# Exploring a nanobody against a DUF2007 protein

Our target is a DUF2007 domain-containing protein from Sutterellaceae: MFSKKDTTRKLGTWPDPVTADIAAGTLKASGIDCEVRNTLLWSAAGELPPDICAPEIWLTDARDMARARAILKEIAENAEAPAWVCPNCGETIEAQFGQCWKCASVKPAKP

Our starting nanobody, numbered sequentially along its chain: QVQLVESGGGLVQPGGSLRLSCAASGFTFRLYNMAWFRQAPGKEREGVSWLRTIFDKITYVDSVKDRFTISRHNANNTVYLQMNMLKPEDTAIYYCAARFVPFDSFEPGEIDYWGQGTQVTVSS

This is the structural model for those sequences.
Amino acid sequence: MFSKKDTTRKLGTWPDPVTADIAAGTLKASGIDCEVRNTLLWSAAGELPPDICAPEIWLTDARDMARARAILKEIAENAEAPAWVCPNCGETIEAQFGQCWKCASVKPAKP
Amino acid sequence: QVQLVESGGGLVQPGGSLRLSCAASGFTFRLYNMAWFRQAPGKEREGVSWLRTIFDKITYVDSVKDRFTISRHNANNTVYLQMNMLKPEDTAIYYCAARFVPFDSFEPGEIDYWGQGTQVTVSS
């Protein structure tokens, strides 16, 4: 119940425990040691402002900060990427597909 | 390519109003907190207003509270700063800024994307 590790560093705050757990799992799969905090406070969210109860991810090693940020930003941007238009045949292709289903042309590299 | 393009700056008399716009492109707008910063001649760049996407939390620096209003319009990827009751001390270059949503700090060195800035001059 007392003091946390002095070497840990707060990475950020997530809107709910599910999104926090997914992000933390992604970091761990990439070799970054981290933990999700404030999950107990979330059970009180209906009685407290949501931003006070929101779960946090903390890194065990602050040296991982830049790498952790880059990983999460890249994954989030890719998951939200817009559909693309095949330059060969004009079909609209969902962002998660790297190749046109109609003509097999490869998705253009981002600028 | 990421772009933040500010507009709406200009010369205005004390007590006047201006509305700044920041058109964003090249990134998924809703994944970013948006902010306005300003830099007066000879001073450090300072935060003016922050709009956090999580829970739509808005914060203002004390000197502009009740005079400035930040808003975002997700349908056109635009952030606005309505500036009322302008004073000569509000004279500065105003910058639009974007910060990836989970990250809490808005220090200038931690901002992901900056606009080019728009000049606001308040004088008689």
């Amino acid at each position: 119940m007392f003091s946390k590790k002095d070497t840990t560093r707060k990475l950020g705050t997530w809107p709910d425990p599910v999104t926090a757990d997914i992000a933390a799992g992604t970091l761990k799969a990439s070799g970054i040691d981290c933990e999700v905090r404030n999950t107990l406070l979330w059970s009180a969210a209906g009685e407290l402002p949501p931003d006070i109860c929101a779960p946090e991810i903390w890194l065990t090693d602050a040296r991982d900060m830049a790498r952790a940020r880059a990983i999460l930003k890249e994954i989030a941007e890719n998951a939200e990427a817009p559909a693309w238009v095949c330059p060969n045949c004009g079909e609209t292709i969902e962002a998660q597909f790297g190749q046109c289903w109609k003509c097999a042309s490869v998705k253009p590299a981002k600028p | 390519q990421v772009q933040l393009v500010e507009s709406g700056g200009g010369l205005v008399q004390p007590g006047g109003s201006l509305r700044l716009s920041c058109a964003a492109s090249g990134f998924t707008f809703r994944l970013y907190n948006m902010a306005w910063f300003r830099q007066a001649p000879g001073k450090e760049r300072e935060g003016v207003s922050w709009l956090r996407t999580i829970f739509d939390k808005i914060t203002y620096v004390d000197s502009v509270k009740d005079r400035f209003t930040i808003s975002r319009h997700n349908a056109n990827n635009t952030v606005y700063l309505q500036m009322n009751m302008l004073k000569p001390e509000d004279t500065a270059i105003y910058y639009c800024a974007a910060r990836f949503v989970p990250f809490d700090s808005f220090e200038p060195g931690e901002i992901d994307y900056w606009g080019q800035g728009t000049q606001v001059t308040v004088s008689s």

Every structure and outcome here is a computer prediction, untested by experiment.

## 1. Positions 28 and 112

We begin with serine in place of Thr28 in CDR1 and isoleucine in place of Asp112 in CDR3. The starting nanobody has no reliable pose, so we cannot say what either touches. These substitutions weaken predicted binding. The variant finds no reliable pose either, leaving no contacts to explain why, and we keep the original.

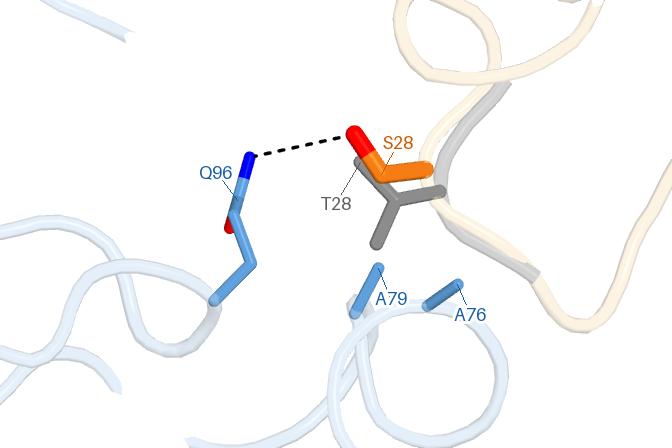
Serine in place of Thr28, overlaid on the new pose with target Ala76, Ala79 and Gln96; old side chains are gray, new ones orange and target residues blue. Here and below, any dashes link polar atoms that lie close in one sampled model; some don't hold up in repeat predictions, and the text doesn't count them.

## 2. Positions 54 and 99

Next, still without known contacts, we try aspartate in place of Ile54 in CDR2 and asparagine in place of Arg99 in CDR3. As a result, predicted affinity increases, and this becomes the running best. Asp54 grazes the target's Thr13, while Asn99 hydrogen-bonds to its Arg69. Removing a positive charge near that arginine may help, though we cannot separate the two substitutions.

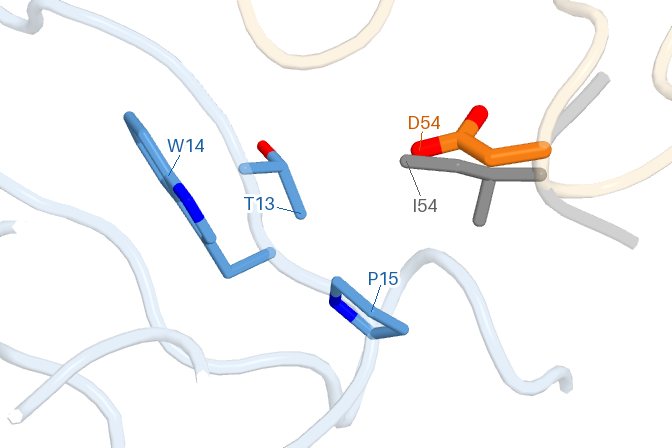
Aspartate in place of Ile54, with target Thr13, Trp14 and Pro15.

## 3. Positions 54 and 99 again

Now we put isoleucine in place of Asp54 and glutamate in place of Asn99, the residues meeting target Thr13 and Arg69. Introduced into this binder, the pair is neutral for predicted binding, so we leave it. Ile54 rests against the target's Trp14 and Pro15, and binder Glu99 and Glu110 form salt bridges with its Arg69. But binder Arg52 and Asp104 lose contacts, perhaps cancelling the gains.

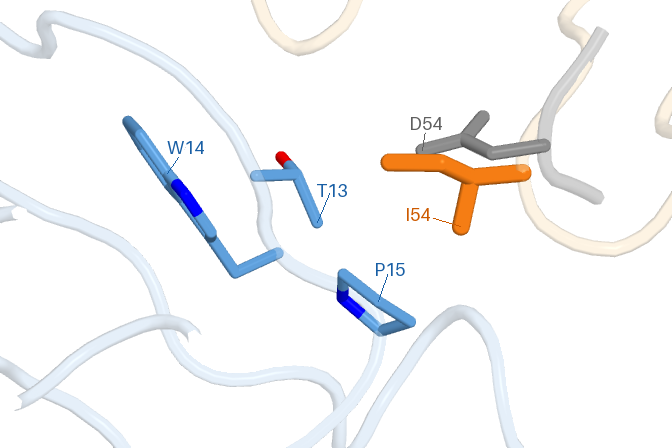
Isoleucine in place of Asp54, with target Thr13, Trp14 and Pro15.

## 4. Position 101

Consider tryptophan in place of Val101, a CDR3 residue with no lasting target contact. Once this is made, the modelled interaction is about as strong as in the running best, which stays. The large ring lies against the target's Trp14 and Pro15, but binder Tyr32 and Arg52 lose hydrogen bonds. It looks like another trade.

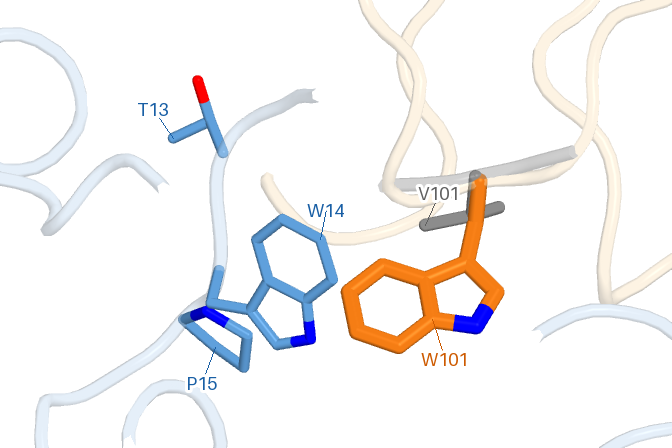
Tryptophan in place of Val101, with target Thr13, Trp14 and Pro15.

## 5. Positions 31, 54 and 101

Here we combine aspartate in place of Leu31, isoleucine in place of Asp54 and tryptophan in place of Val101. Leu31, in CDR1, lies against target Ala76, Glu77 and Glu80; the other two make little contact. Together they strengthen predicted binding, and we carry all three forward.

Ile54 now meets the target's Thr13 and Trp14, and binder Trp101 its Trp14, Pro15 and Phe97. Covering this hydrophobic patch plausibly helps, though no single substitution gets the credit. Asp31 sits near the like-charged target Glu94, which hardly explains a gain.

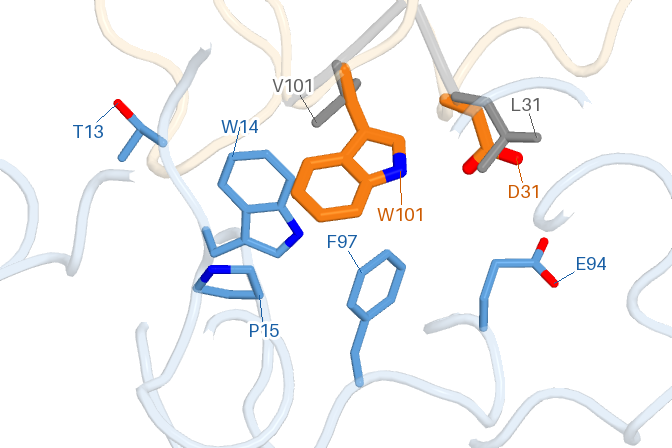
Aspartate in place of Leu31 and tryptophan in place of Val101, overlaid on the new pose with target Trp14, Pro15, Glu94 and Phe97.

## 6. Positions 30 and 99

We try asparagine in place of Arg30, which leans on target Thr92, and threonine in place of Asn99, now only brushing target Arg69. As a result, computed affinity falls sharply, and we drop both. Asn30 makes no steady contact, Thr99 still brushes Arg69, and the pose shifts. Arg30's long side chain may have helped position the binder.

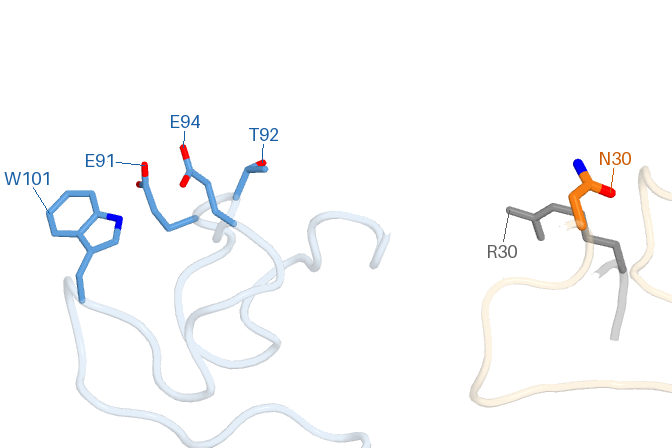
Asparagine in place of Arg30, with target Glu91, Thr92 and Glu94.

## 7. Positions 30, 55 and 101

This step brings serine in place of Arg30, arginine in place of Phe55 and tyrosine in place of Trp101. We have seen the contacts of Arg30 and Trp101; Phe55, in CDR2, sits against target Pro50, Asp51 and Ala54. The trio is a major setback for predicted binding and is discarded. The binder docks differently, with Arg55 hydrogen-bonding to the backbone of target Glu80. A charged side chain may be a poor substitute for the ring.

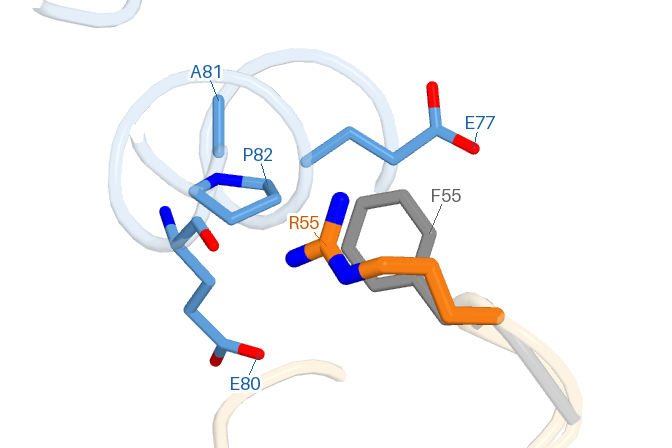
Arginine in place of Phe55, overlaid on the new pose with target Glu77, Glu80 and Pro82.

## 8. Positions 55 and 101

Take glycine in place of Phe55 and tyrosine in place of Trp101, both rings that press against the target. Once these are made, the modelled interaction is badly undermined, so neither stays. Gly55 scarcely reaches target Asp51, Tyr101 retains only target Pro15, and binder Lys57 loses its salt bridge to Asp51. Both positions probably bury less surface.

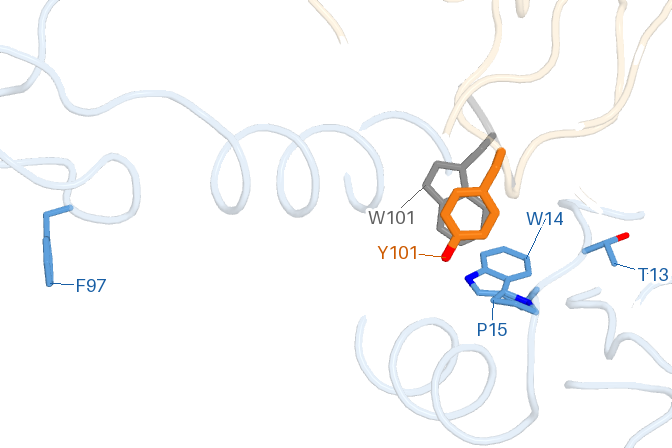
Tyrosine in place of Trp101, with target Trp14, Pro15 and Phe97.

## 9. Position 103

Now for lysine in place of Phe103, a CDR3 ring nestled among target Leu11, Arg69, Leu72 and Lys73. This substitution greatly weakens predicted binding, and we reject it. No reliable pose remains. We have probably removed a hydrophobic anchor while putting a positive charge beside two others.

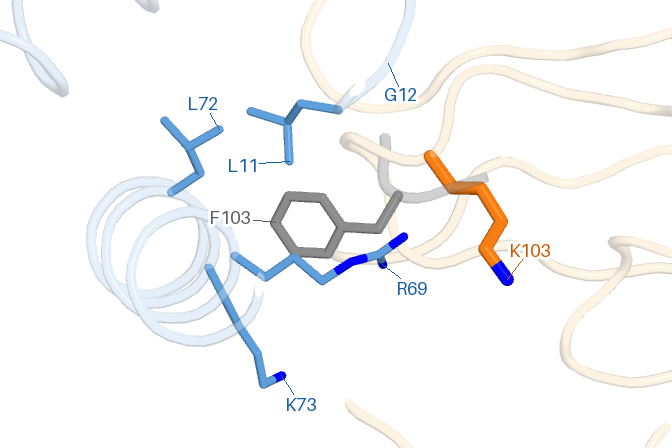
Lysine in place of Phe103, with target Leu11, Arg69, Leu72 and Lys73.

## 10. Position 53

We put valine in place of Thr53, a CDR2 residue touching the target's own Trp101. As a result, predicted affinity rises, giving a new running best. Val53 has no steady target contact, while binder Tyr113 gains a hydrogen bond to target Lys73. Swapping a hydroxyl for a methyl may act indirectly, through the loop's shape.

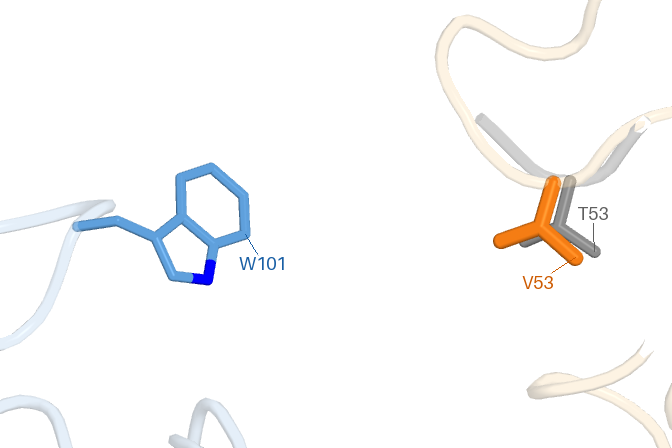
Valine in place of Thr53, with target Trp101.

## 11. Positions 57, 99 and 100

Next come glutamine in place of Lys57, histidine in place of Asn99 and serine in place of Phe100. The old residues supply, respectively, a salt bridge to target Asp51, a hydrogen bond to its Arg69, and packing on its Lys73 and Ala76. The set is a severe setback for predicted binding, and we abandon it. No dependable pose survives, and any of the three changes could be responsible.

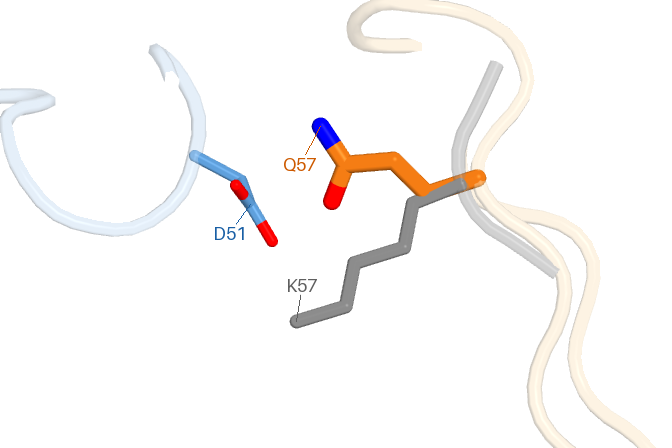
Glutamine in place of Lys57, overlaid on the earlier pose with target Asp51.

## 12. Position 32

What about glycine in place of Tyr32, a CDR1 residue that only skims target Lys73? Once it is made, the computed interaction is much weaker, so tyrosine stays. Gly32 makes no steady contact, and binder Asn99 and Glu110 lose their hold on target Arg69 and Met65. The tyrosine may be propping up CDR3.

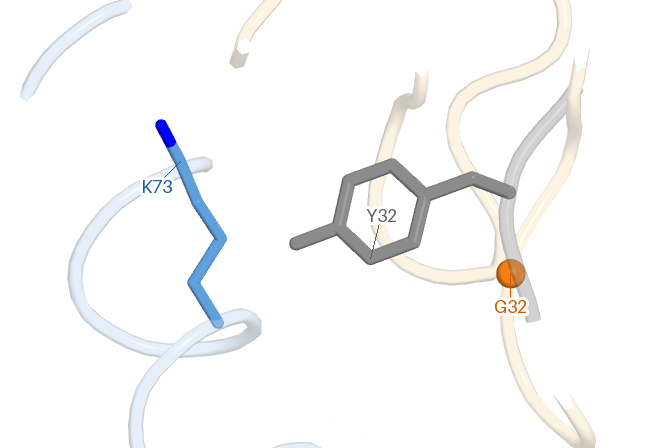
Glycine in place of Tyr32, with target Lys73.

## 13. Positions 55 and 112

We try tryptophan in place of Phe55, on the target's Pro50 patch, and tyrosine in place of Asp112, which forms salt bridges with target Arg69 and Lys73. These substitutions markedly weaken predicted binding and are dropped. Trp55 touches target Pro15 and Ala54, leaving Pro50 and Asp51. Tyr112 still touches both basic residues, but the missing charge pairing may be costly.

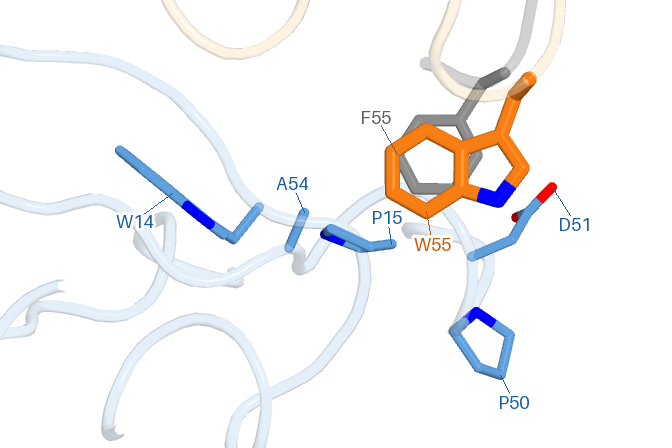
Tryptophan in place of Phe55, with target Pro15, Pro50, Asp51 and Ala54.

## 14. Position 55

Here is proline in place of Phe55, changing only the residue against target Pro50, Asp51 and Ala54. As a result, predicted affinity decreases, and we keep phenylalanine. Pro55 makes no lasting contact, and binder Lys57 no longer packs against target Asp51. Proline probably lacks the reach and may also constrain the loop.

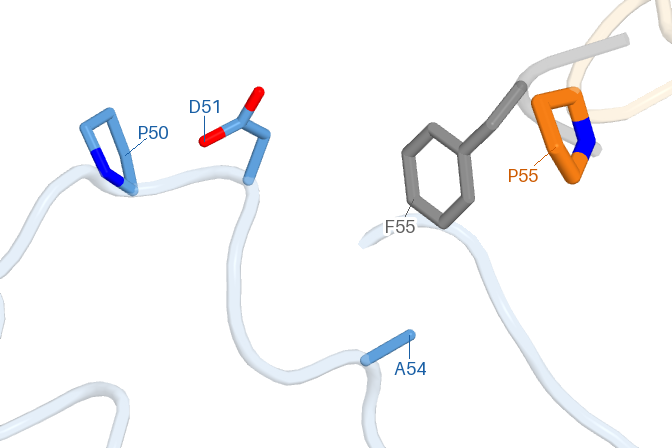
Proline in place of Phe55, with target Pro50, Asp51 and Ala54.

## 15. Positions 55, 104 and 112

We combine leucine in place of Phe55, glutamate in place of Asp104 and glycine in place of Asp112. Phe55 and Asp112 have the contacts just described; Asp104, in CDR3, pairs with target Lys10 and hydrogen-bonds to its Thr13. The combination is a large setback for predicted binding, and we discard it. With no trustworthy pose, we cannot tell whether the lost ring, longer acid or missing charge matters most.

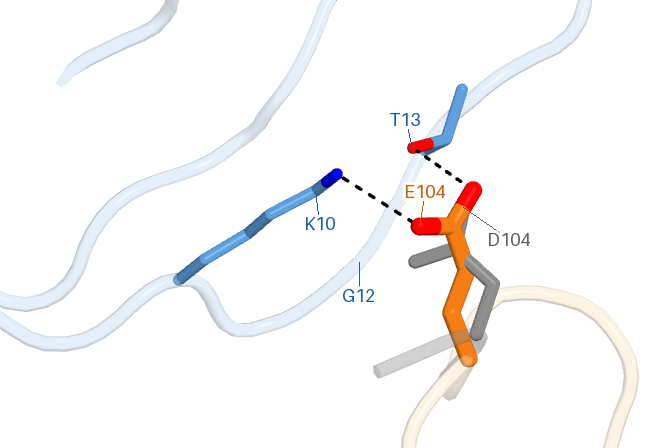
Glutamate in place of Asp104, with target Lys10, Gly12 and Thr13.

## 16. Positions 103 and 112

Now we try tryptophan in place of Phe103 and glutamine in place of Asp112, both touching target Arg69 and Lys73. Once these are made, the modelled interaction is undermined, so the running best stands. Trp103 keeps target Leu11, Arg69 and Leu72 but loses Lys73, and Gln112 only grazes the basic pair. A bulkier ring and an uncharged amide may each fit less well.

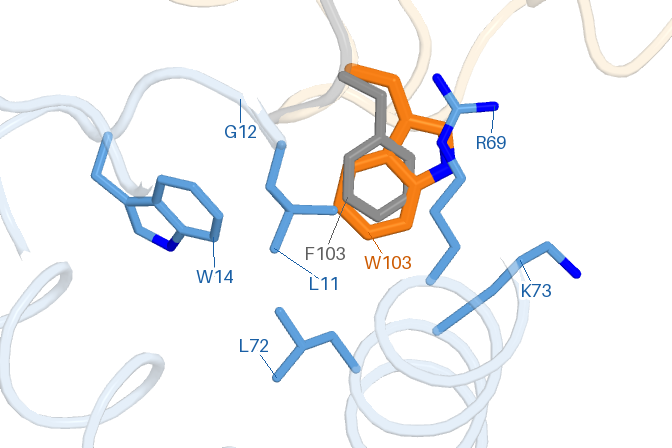
Tryptophan in place of Phe103, with target Leu11, Arg69, Leu72 and Lys73.

## 17. Positions 55 and 103

Consider isoleucine in place of Phe55 and leucine in place of Phe103, the rings by target Pro50 and Leu72. The pair greatly weakens predicted binding and is set aside. No reliable pose emerges, suggesting that hydrophobicity alone is insufficient at one or both sites.

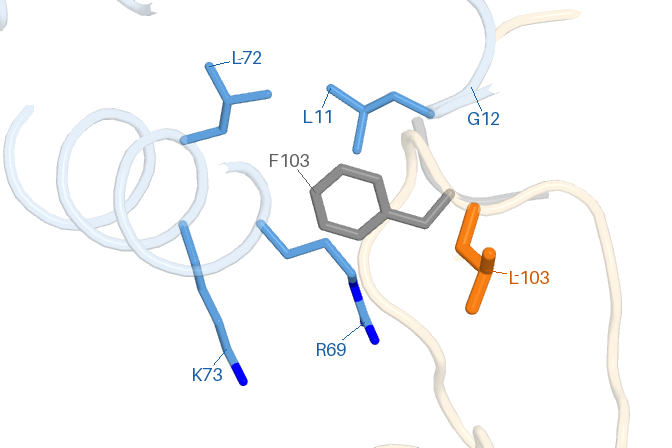
Leucine in place of Phe103, with target Leu11, Arg69, Leu72 and Lys73.

## 18. Positions 55 and 100

We put tryptophan in place of Phe55, by target Pro50, and leucine in place of Phe100, against target Lys73 and Ala76. As a result, computed affinity drops steeply, and we keep neither. Both retain their predecessors' partners, and Trp55 adds target Pro15, so the contacts do not explain the loss.

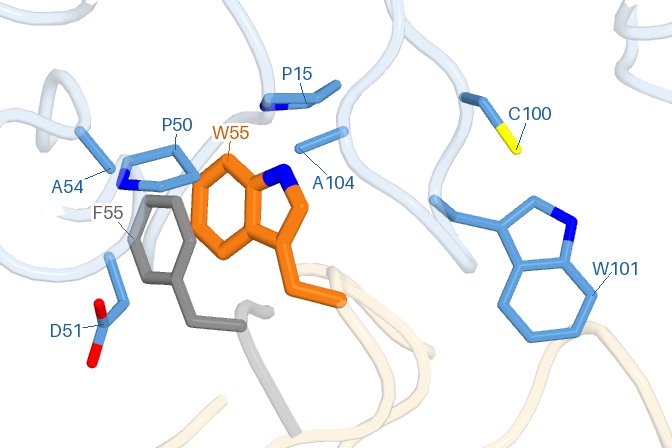
Tryptophan in place of Phe55, with target Pro15, Pro50, Asp51 and Ala54.

## What this target wants

Our overall best comes from step 10, carrying Asp31, Val53, Asn99 and Trp101, with Ile54 restored. It is predicted to bind far better than the start, with a moderately confident interface.

Its sequence is: QVQLVESGGGLVQPGGSLRLSCAASGFTFRDYNMAWFRQAPGKEREGVSWLRVIFDKITYVDSVKDRFTISRHNANNTVYLQMNMLKPEDTAIYYCAANFWPFDSFEPGEIDYWGQGTQVTVSS

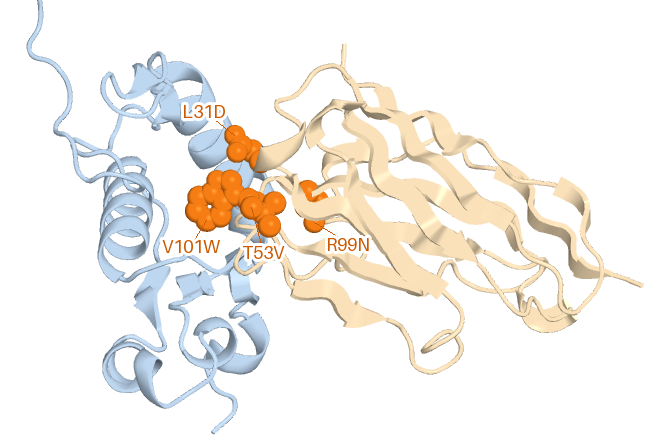
The final complex, with the target pale blue, the binder pale orange and side chains differing from the start as orange spheres.

The predictions favor hydrophobic contacts led by aromatic rings: binder Phe103 by target Leu11 and Leu72, Phe100 by target Lys73 and Ala76, and Phe55 by target Pro50 and Ala54. Binder Ile54 and Trp101 cover the target's Trp14.

Around these, they favor complementary charges: binder Asp104 with target Lys10, Glu110 with target Arg9, Asp112 with target Arg69 and Lys73, and Lys57 with target Asp51. Binder Asn99 hydrogen-bonds to target Arg69, and the backbone of binder Pro102 to that of target Thr13. Tyr32 and Val53 seem to support the binder's loops.

They argue against lysine at binder position 103, proline at 55 and glycine at 32. Every other variant replacing Phe55, Phe100, Phe103 or Asp112 also fares worse, though always with accompanying substitutions, so the case for keeping those residues is partly circumstantial.